Design review of an antibody Fv against a bacterial multi-ubiquitin domain-containing protein

The starting design is an antibody Fv that lies across a strand and a neighboring helical stretch of its target, a bacterial multi-ubiquitin domain-containing protein. All structures and binding outcomes here come from computation, and none is measured.

Target sequence: MANTTVCTMVINGKKVLHVPDGTTVADARTHLKPVVGNDQFLVEDPTAGTKLLKESDRLKAGQQYWTVPQIVKG

Starting design: VH: QVQLQQSGPGLVKPSQTLSLTCAISGDSINSEVALWNWIRQSPSRGLEWLGRIDAYDPEGNDYALSVKSRITINPDTSKNQFSLQLNSVTPEDTAVYYCARWDLDGLEPKEIWGQGTLVTVSS VL: DIQMTQSPSSLSASVGDRVTITCRASQTIKNYLAWYQQKPGKAPKLLIYAASKLQSGVPSRFSGSGSGTDFTLTISSLQPEDFATYYCQQWDSLYTFGQGTKVEIK

Predicted starting complex, target first:
């Protein structure tokens, strides 16, 4: 399969942006820096429901991703 | 395919407003994936980013602290262009001015720059 | 403001030389660092982003390394078309360029 597959990500309910299949959360954060900052990355898992991603997790085409603002404890 | 064409006067008198325009072809100013920037370059200060707008989501607009009190960047959707206005100029504002498109999409970054416009601030 | 300091300000080198240019940030910028090449009369051209990722179409003799505050651009074997001015740029908080490093023919 050609490496043109992309992951679709809804950025804070506003923008739909893309990263390449297999991109880590850390790399996605780097590419999307102006809009993402320290936001949390989430995926909808068919069996486990909404899952918070770690920086080392890889994004996979075919899964639904989005970001939400990080809730910072004072 | 995306191209940026700059226009505007090359000579501005001190205390007046520097005004430049960047026309966009091959893309829309309202692109969800673009930031629209102004950068300048002078021998004394080198490359300076001046500011950006996100015409799709203006919360993404931002400006360099050094010019924030004097700068305005506006989209013009009907003409598919964006502008730079810098108020109260001095000879220190003499520079080559560039407009540039930054691609927000998380694919490989693609930067498109205008051709550059020398603006001299002199009486 | 994040200040970016390049070293050296200029250097002379021969074709085939290994060239190393450094860039230091006044505070950590993680890996949010780009390198640009500029030739006279032209806009800067992006070479490397995210400290070490090579832009498409850029020759493999260019490489970047570093994280935090200290970054390096290396040209492994200098070619005639590489005589230019090189700038680092941070993009962790807004955008700030280094003052540039001019690479000249020895």
């Amino acid at each position: 399969m050609a490496n043109t597959t992309v992951c679709t990500m809804v950025i804070n309910g506003k923008k739909v942006l893309h990263v390449p299949d297999g991109t880590t959360v850390a790399d996605a954060r780097t590419h999307l820096k102006p809009v993402v900052g320290n936001d949390q990355f989430l995926v909808e898992d068919p069996t486990a429901g909404t899952k918070l991603l770690k920086e080392s997790d890889r994004l996979k085409a075919g899964q639904q991703y989005w970001t939400v603002p990080q809730i910072v404890k004072g | 395919q995306v191209q940026l064409q700059q226009s505007g006067p090359g000579l501005v008198k001190p205390s007046q407003t520097l005004s430049l325009t960047c026309a966009i072809s091959g893309d829309s100013i309202n692109s969800e994936v673009a930031l629209w920037n102004w950068i300048r370059q002078s021998p004394s200060r080198g490359l300076e980013w001046l500011g950006r707008i996100d015409a799709y989501d203006p919360e993404g607009n931002d400006y360099a602290l050094s010019v924030k009190s004097r700068i305005t960047i506006n989209p013009d959707t009907s003409k598919n262009q964006f502008s730079l206005q810098l108020n109260s100029v001095t000879p220190e504002d003499t520079a080559v001015y560039y407009c540039a498109r930054w691609d927000l999409d998380g694919l490989e970054p693609k930067e498109i720059w205008g051709q550059g416009t020398l603006v001299t601030v002199s009486s | 403001d994040i200040q970016m300091t390049q070293s050296p300000s200029s250097l002379s080198a021969s074709v085939g030389d290994r060239v190393t240019i450094t860039c230091r940030a006044s505070q950590t910028i993680k890996n949010y660092l780009a390198w640009y090449q500029q030739k006279p009369g032209k806009a800067p051209k992006l070479l490397i982003y995210a400290a070490s990722k090579l832009q498409s179409g850029v020759p493999s003799r260019f490489s970047g390394s570093g994280s935090g505050t200290d970054f390096t651009l290396t040209i492994s074997s200098l070619q005639p078309e590489d005589f230019a001015t090189y700038y680092c740029q941070q993009w962790d908080s807004l955008y700030t360029f280094g003052q540039g490093t001019k690479v000249e023919i020895k």

Residues are numbered sequentially along each chain, with HC and LC marking the binder's heavy and light chains. The HC covers the target's strand, with CDR-H1 and CDR-H2 around Lys14 to Leu17 and CDR-H3 reaching along to Pro20. The LC faces the target's helical residues Asp27, Thr30, His31 and Lys33. Each variant is built on and compared with the template, the best design so far.

The first variant combines HC Val33Met, HC Asp105Asn and LC Asp92Gln. Val33 rests on target Leu17, Asp105 touches Leu17 and hydrogen-bonds to target His18, and the backbone of Asp92 bonds to target Lys33. Together the swaps appear to impair predicted binding severely. The variant cannot be placed reliably on the target, and no single swap can be blamed.

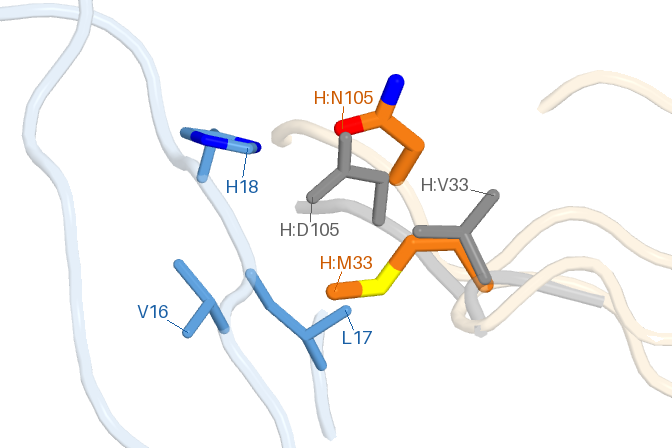
HC Asp105Asn and Val33Met are overlaid on the earlier pose near target Val16, Leu17 and His18, with old side chains gray, new ones orange and target residues blue. Only one of the repeated predictions is pictured each time, with dashes for its possible hydrogen bonds; the text goes by what most predictions agree on, which may be fewer bonds.

Next come HC Asp57Ser, Leu107Ile and Glu111Asp. Asp57 forms a salt bridge with target Lys14, Leu107 lies against target Val19 and Pro20, and Glu111 has no stable contact. Binding drops, per the model, and the pose is uncertain. Losing the charge pair or reshaping the hydrophobic contact could each contribute.

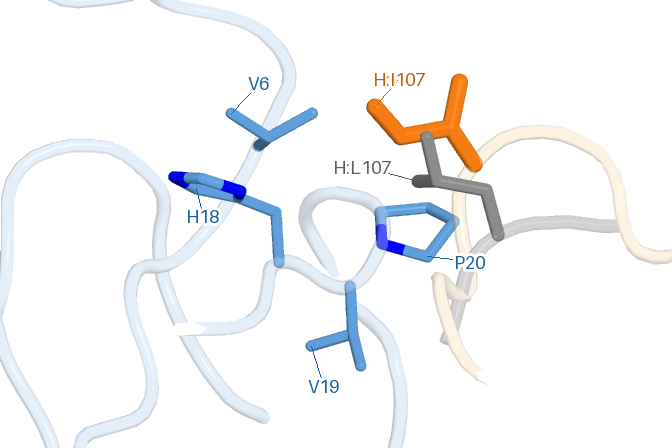
HC Leu107Ile is shown with target His18, Val19 and Pro20.

HC Gly106Asp is tried with LC Tyr32Leu and Asp92Tyr. Gly106 makes a backbone-to-backbone hydrogen bond with target His18, Tyr32 leans on target Thr30 and Lys33, and Asp92 bonds to that lysine. By the model's reckoning, this is a far weaker binder than the template. With no dependable pose, the cause stays unresolved.

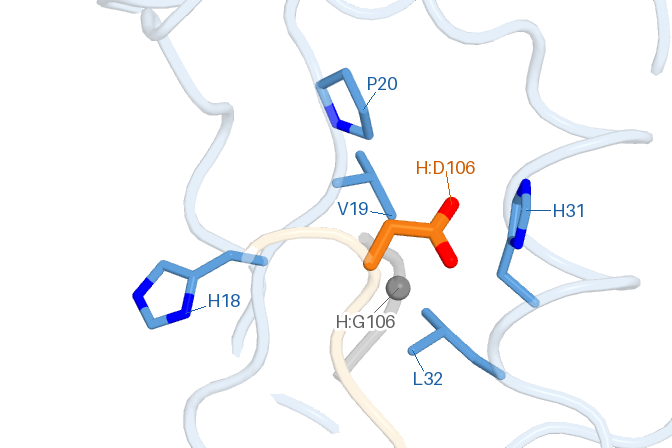
HC Gly106Asp is overlaid on the earlier pose near target His18, Val19 and His31.

HC Glu32Asp and Tyr56Phe alter residues that flank target Lys15, with Glu32 also hydrogen-bonding to that lysine and to the backbone of target Val16. The pair appears to have no real effect on predicted binding. Asp32 keeps only its backbone bond to Lys15, while Phe56 still touches the lysine. The glutamate's reach and the tyrosine's hydroxyl seem dispensable.

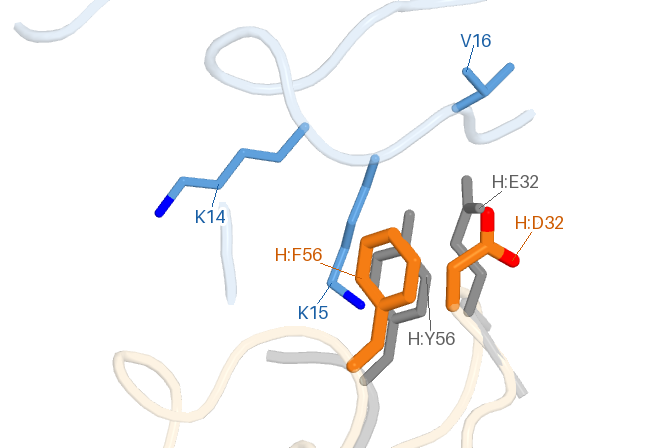
HC Glu32Asp and Tyr56Phe are shown with target Lys14, Lys15 and Val16.

HC Asp54Glu lengthens an acid that forms a salt bridge with target Lys15. Modelled binding falls sharply, and no trustworthy pose emerges. Since the charge is unchanged, this site probably depends on the exact reach of the shorter side chain.

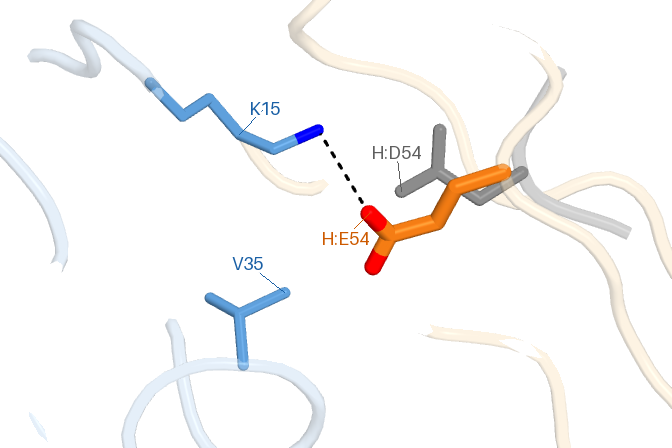
HC Asp54Glu is shown with target Lys15 and Val35.

HC Asp105Arg reverses the charge of the residue that touches target Leu17 and bonds to both the backbone and side chain of His18. The model rates this variant about as good a binder as the template. Arg105 and HC Leu104 now make backbone bonds to target His31, while positions 105 and 106 lose their bonds to His18. The loop seems to trade one anchor for another, so a negative charge here is not essential.

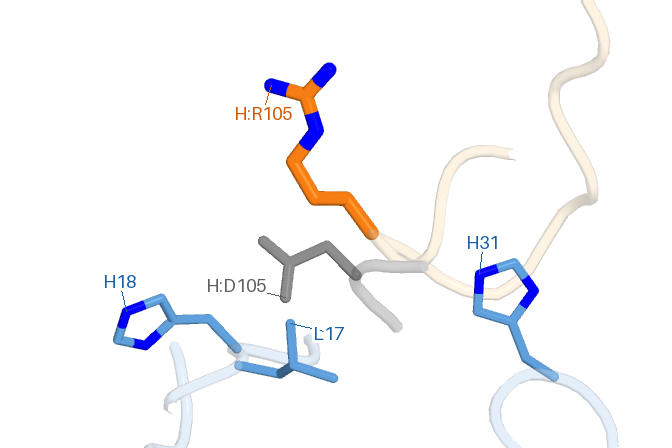
HC Asp105Arg is shown with target Leu17, His18 and His31.

HC Asp105Glu instead extends that His18-binding acid by a methylene. The swap appears to improve predicted binding and enters the template. Glu105 keeps the bonds to His18, HC Leu107 reaches target Thr23, and HC Arg52 and LC Trp91 bond to the target backbone at Pro34 and Thr30, respectively. The extra length may let the loop hold His18 while both chains settle against the helical stretch.

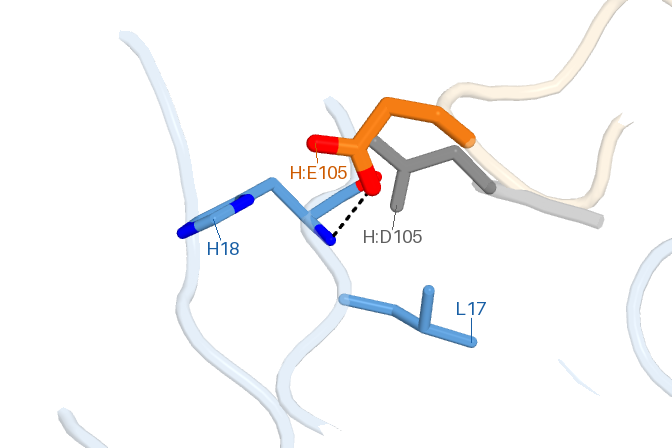
HC Asp105Glu is shown with target Leu17 and His18.

HC Val33Thr and Gly60Leu follow. Val33 sits on target Leu17, whereas Gly60, in CDR-H2, makes no lasting contact. Binding rises, per the model, and both swaps are carried forward. Thr33 stays on Leu17, and Leu60 reaches target Lys15 and Val35, although HC Glu32 loses some contacts. Covering the valine and the lysine's greasy stem is a plausible source of the gain, but neither swap is tested alone.

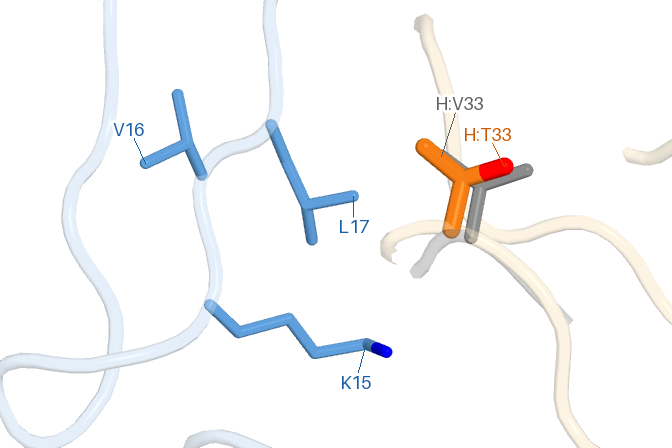
HC Val33Thr is shown with target Lys15, Val16 and Leu17.

HC Thr33Ser and Leu60Ile revisit those contacts, trimming the residue on target Leu17 and shifting the branch of the one on Lys15 and Val35. In the model, this variant binds about as well as the template. Ser33 only grazes Leu17 and Ile60 keeps just Val35, while HC Glu32 regains its bond to target Val16. Both sites seem to allow some variation in shape.

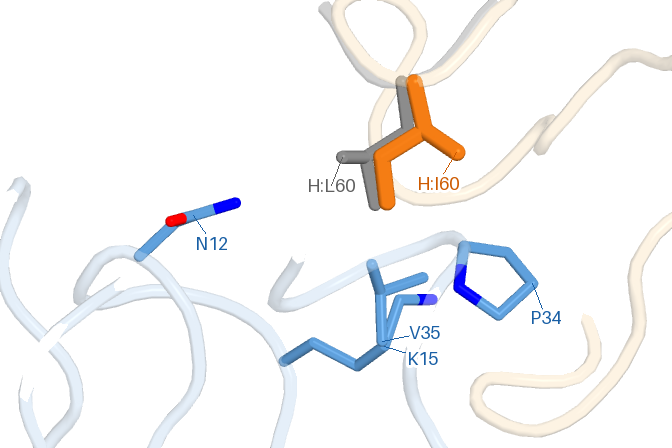
HC Leu60Ile is shown with target Asn12, Lys15, Pro34 and Val35.

HC Gly106Glu adds a side chain where the CDR-H3 backbone bonds to target His18. It appears to impair predicted binding greatly. That bond disappears, Glu106 merely brushes target His31, and HC Leu107 leaves target Val19. Glycine's small size or backbone freedom is probably needed, which also fits the earlier variant containing Gly106Asp.

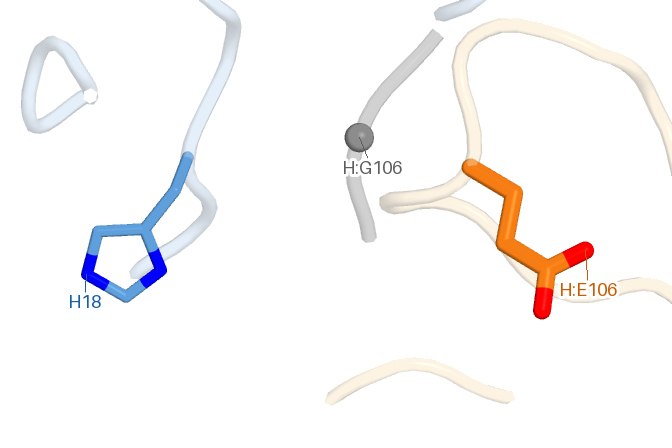
HC Gly106Glu is shown with target His18.

HC Ser31Thr is paired with Tyr56Phe. Ser31 skims target Lys15, and Tyr56 now lies against both Lys14 and Lys15. Binding holds steady, per the model. Thr31 makes no consistent contact, while Phe56 touches both lysines, again suggesting that the ring is enough without its hydroxyl.

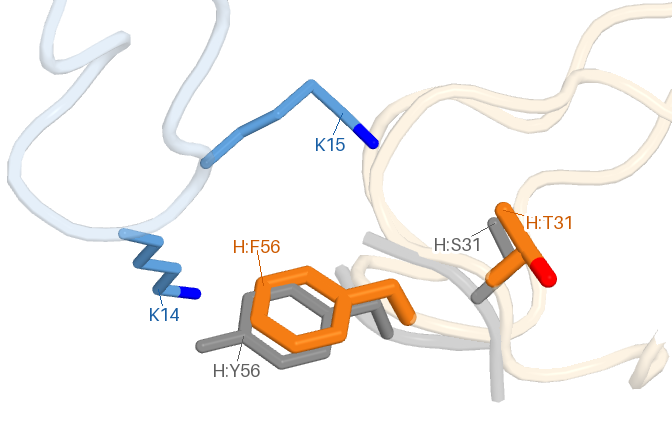
HC Tyr56Phe and Ser31Thr are shown with target Lys14 and Lys15.

HC Pro109Ala comes with LC Lys30Ser and Tyr32Glu. Pro109 grazes target His31, Lys30 has no regular partner, and Tyr32 rests on target Thr30 and Lys33. By the model's reckoning, this variant is a stronger binder, and it becomes the template. Ala109 and Ser30 stay clear of the target, but Glu32 keeps the tyrosine's contacts and adds a salt bridge to Lys33. LC Asn31 and Tyr49 gain hydrogen bonds to target Thr30 and His31, respectively. Better charge matching is a likely explanation, though the credit belongs to the whole set.

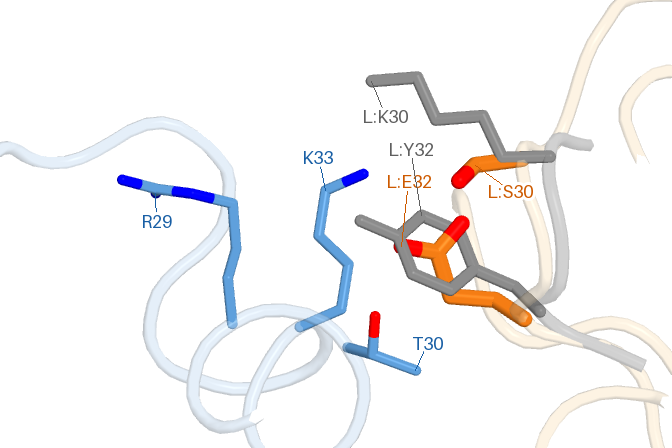
LC Tyr32Glu and Lys30Ser are shown with target Arg29, Thr30 and Lys33.

HC Glu32Trp is combined with LC Asn31Asp. HC Glu32 bonds through its backbone to target Lys15, and Asn31 touches and hydrogen-bonds to target Thr30. The pair appears to weaken predicted binding drastically. Trp32 keeps the backbone bond and meets target Val16, but Asp31 hardly reaches Thr30, and HC Gly106 loses a bond to target His31. Aspartate lacks asparagine's side-chain hydrogen-bond donor, which may matter here.

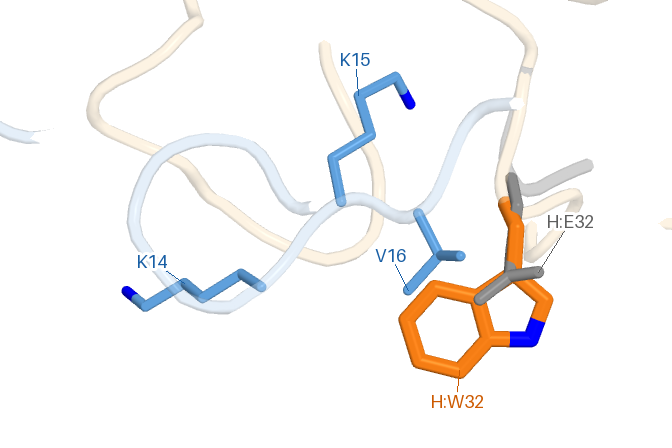
HC Glu32Trp is shown with target Lys14, Lys15 and Val16.

HC Leu107Pro and LC Ala50Gln are next. Leu107 now nestles among target Val19, Pro20, Thr23 and His31, while Ala50 just meets target Thr30. Modelled binding drops steeply, with no reliable pose. Proline could distort CDR-H3 and vacate the leucine's site, or glutamine could crowd the helix.

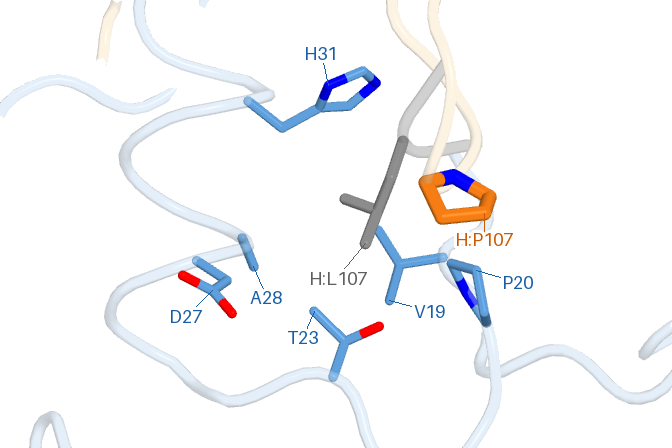
HC Leu107Pro is shown with target Val19, Pro20, Thr23 and His31.

HC Glu32Trp is then tried alone, replacing the residue whose backbone bonds to target Lys15. The model makes it a weaker binder than the template. Trp32 adds contacts with Lys15 and Val16, while LC Tyr95 leaves target Pro34. The contacts do not readily explain the loss, but removing an acid near the target's lysines may contribute. The drop is smaller than with LC Asn31Asp included, suggesting that swap carries its own cost.

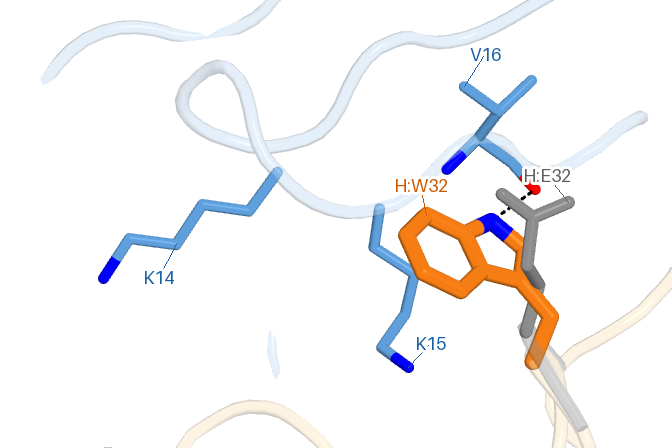
HC Glu32Trp, as a single swap, is shown with target Lys14, Lys15 and Val16.

HC Leu60Tyr puts an aromatic ring where leucine covers target Lys15 and Val35. It appears to leave predicted binding essentially unchanged. Tyr60 keeps both contacts, with small shifts elsewhere, so the site seems to accept extra bulk without rewarding it.

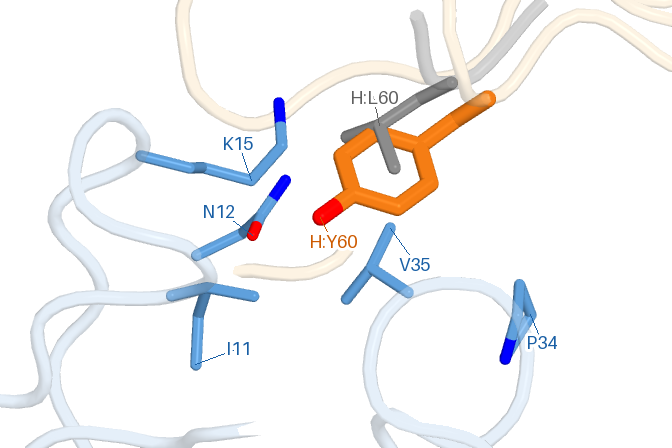
HC Leu60Tyr is shown with target Asn12, Lys15, Pro34 and Val35.

The best design carries HC Val33Thr, Gly60Leu, Asp105Glu and Pro109Ala, with LC Lys30Ser and Tyr32Glu. It is predicted to bind far better than the starting design, and its interface is modelled with confidence.

Final design: VH: QVQLQQSGPGLVKPSQTLSLTCAISGDSINSETALWNWIRQSPSRGLEWLGRIDAYDPELNDYALSVKSRITINPDTSKNQFSLQLNSVTPEDTAVYYCARWDLEGLEAKEIWGQGTLVTVSS VL: DIQMTQSPSSLSASVGDRVTITCRASQTISNELAWYQQKPGKAPKLLIYAASKLQSGVPSRFSGSGSGTDFTLTISSLQPEDFATYYCQQWDSLYTFGQGTKVEIK

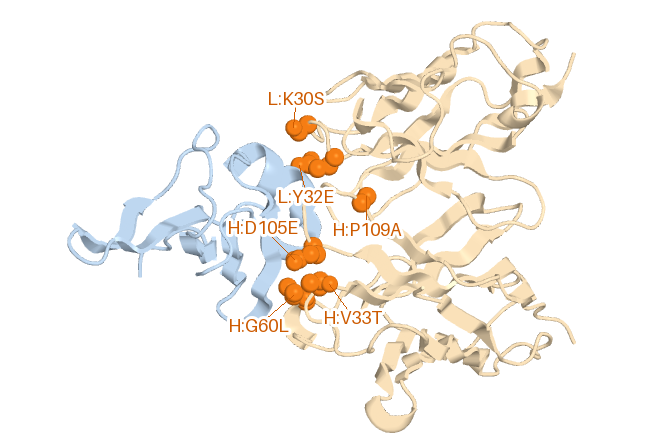
The final complex shows the target in pale blue and the binder in pale orange, with side chains that differ from the start as orange spheres.

The predictions favor a binder that meets this target's lysines with well-placed acids: HC Asp54 for Lys15, HC Asp57 for Lys14, and LC Glu32 and Asp92 for Lys33. In CDR-H3, they favor Glu105 and Gly106 for hydrogen bonding to target His18, flanked by leucines at 104 and 107 that cover nonpolar surface. On the helix, they favor LC Asn31 and Tyr49 as hydrogen-bond partners for target Thr30 and His31. HC 60 suits a sizeable hydrophobic residue over target Val35, HC 56 takes either tyrosine or phenylalanine, and HC 33 accepts a small residue beside target Leu17.

The clearest things to avoid, by prediction, are a longer acid at HC 54, an acidic side chain at HC 106 and tryptophan at HC 32. Aspartate at LC 31 and replacements for HC Leu107 also look unfavorable, though they are tested only alongside other swaps.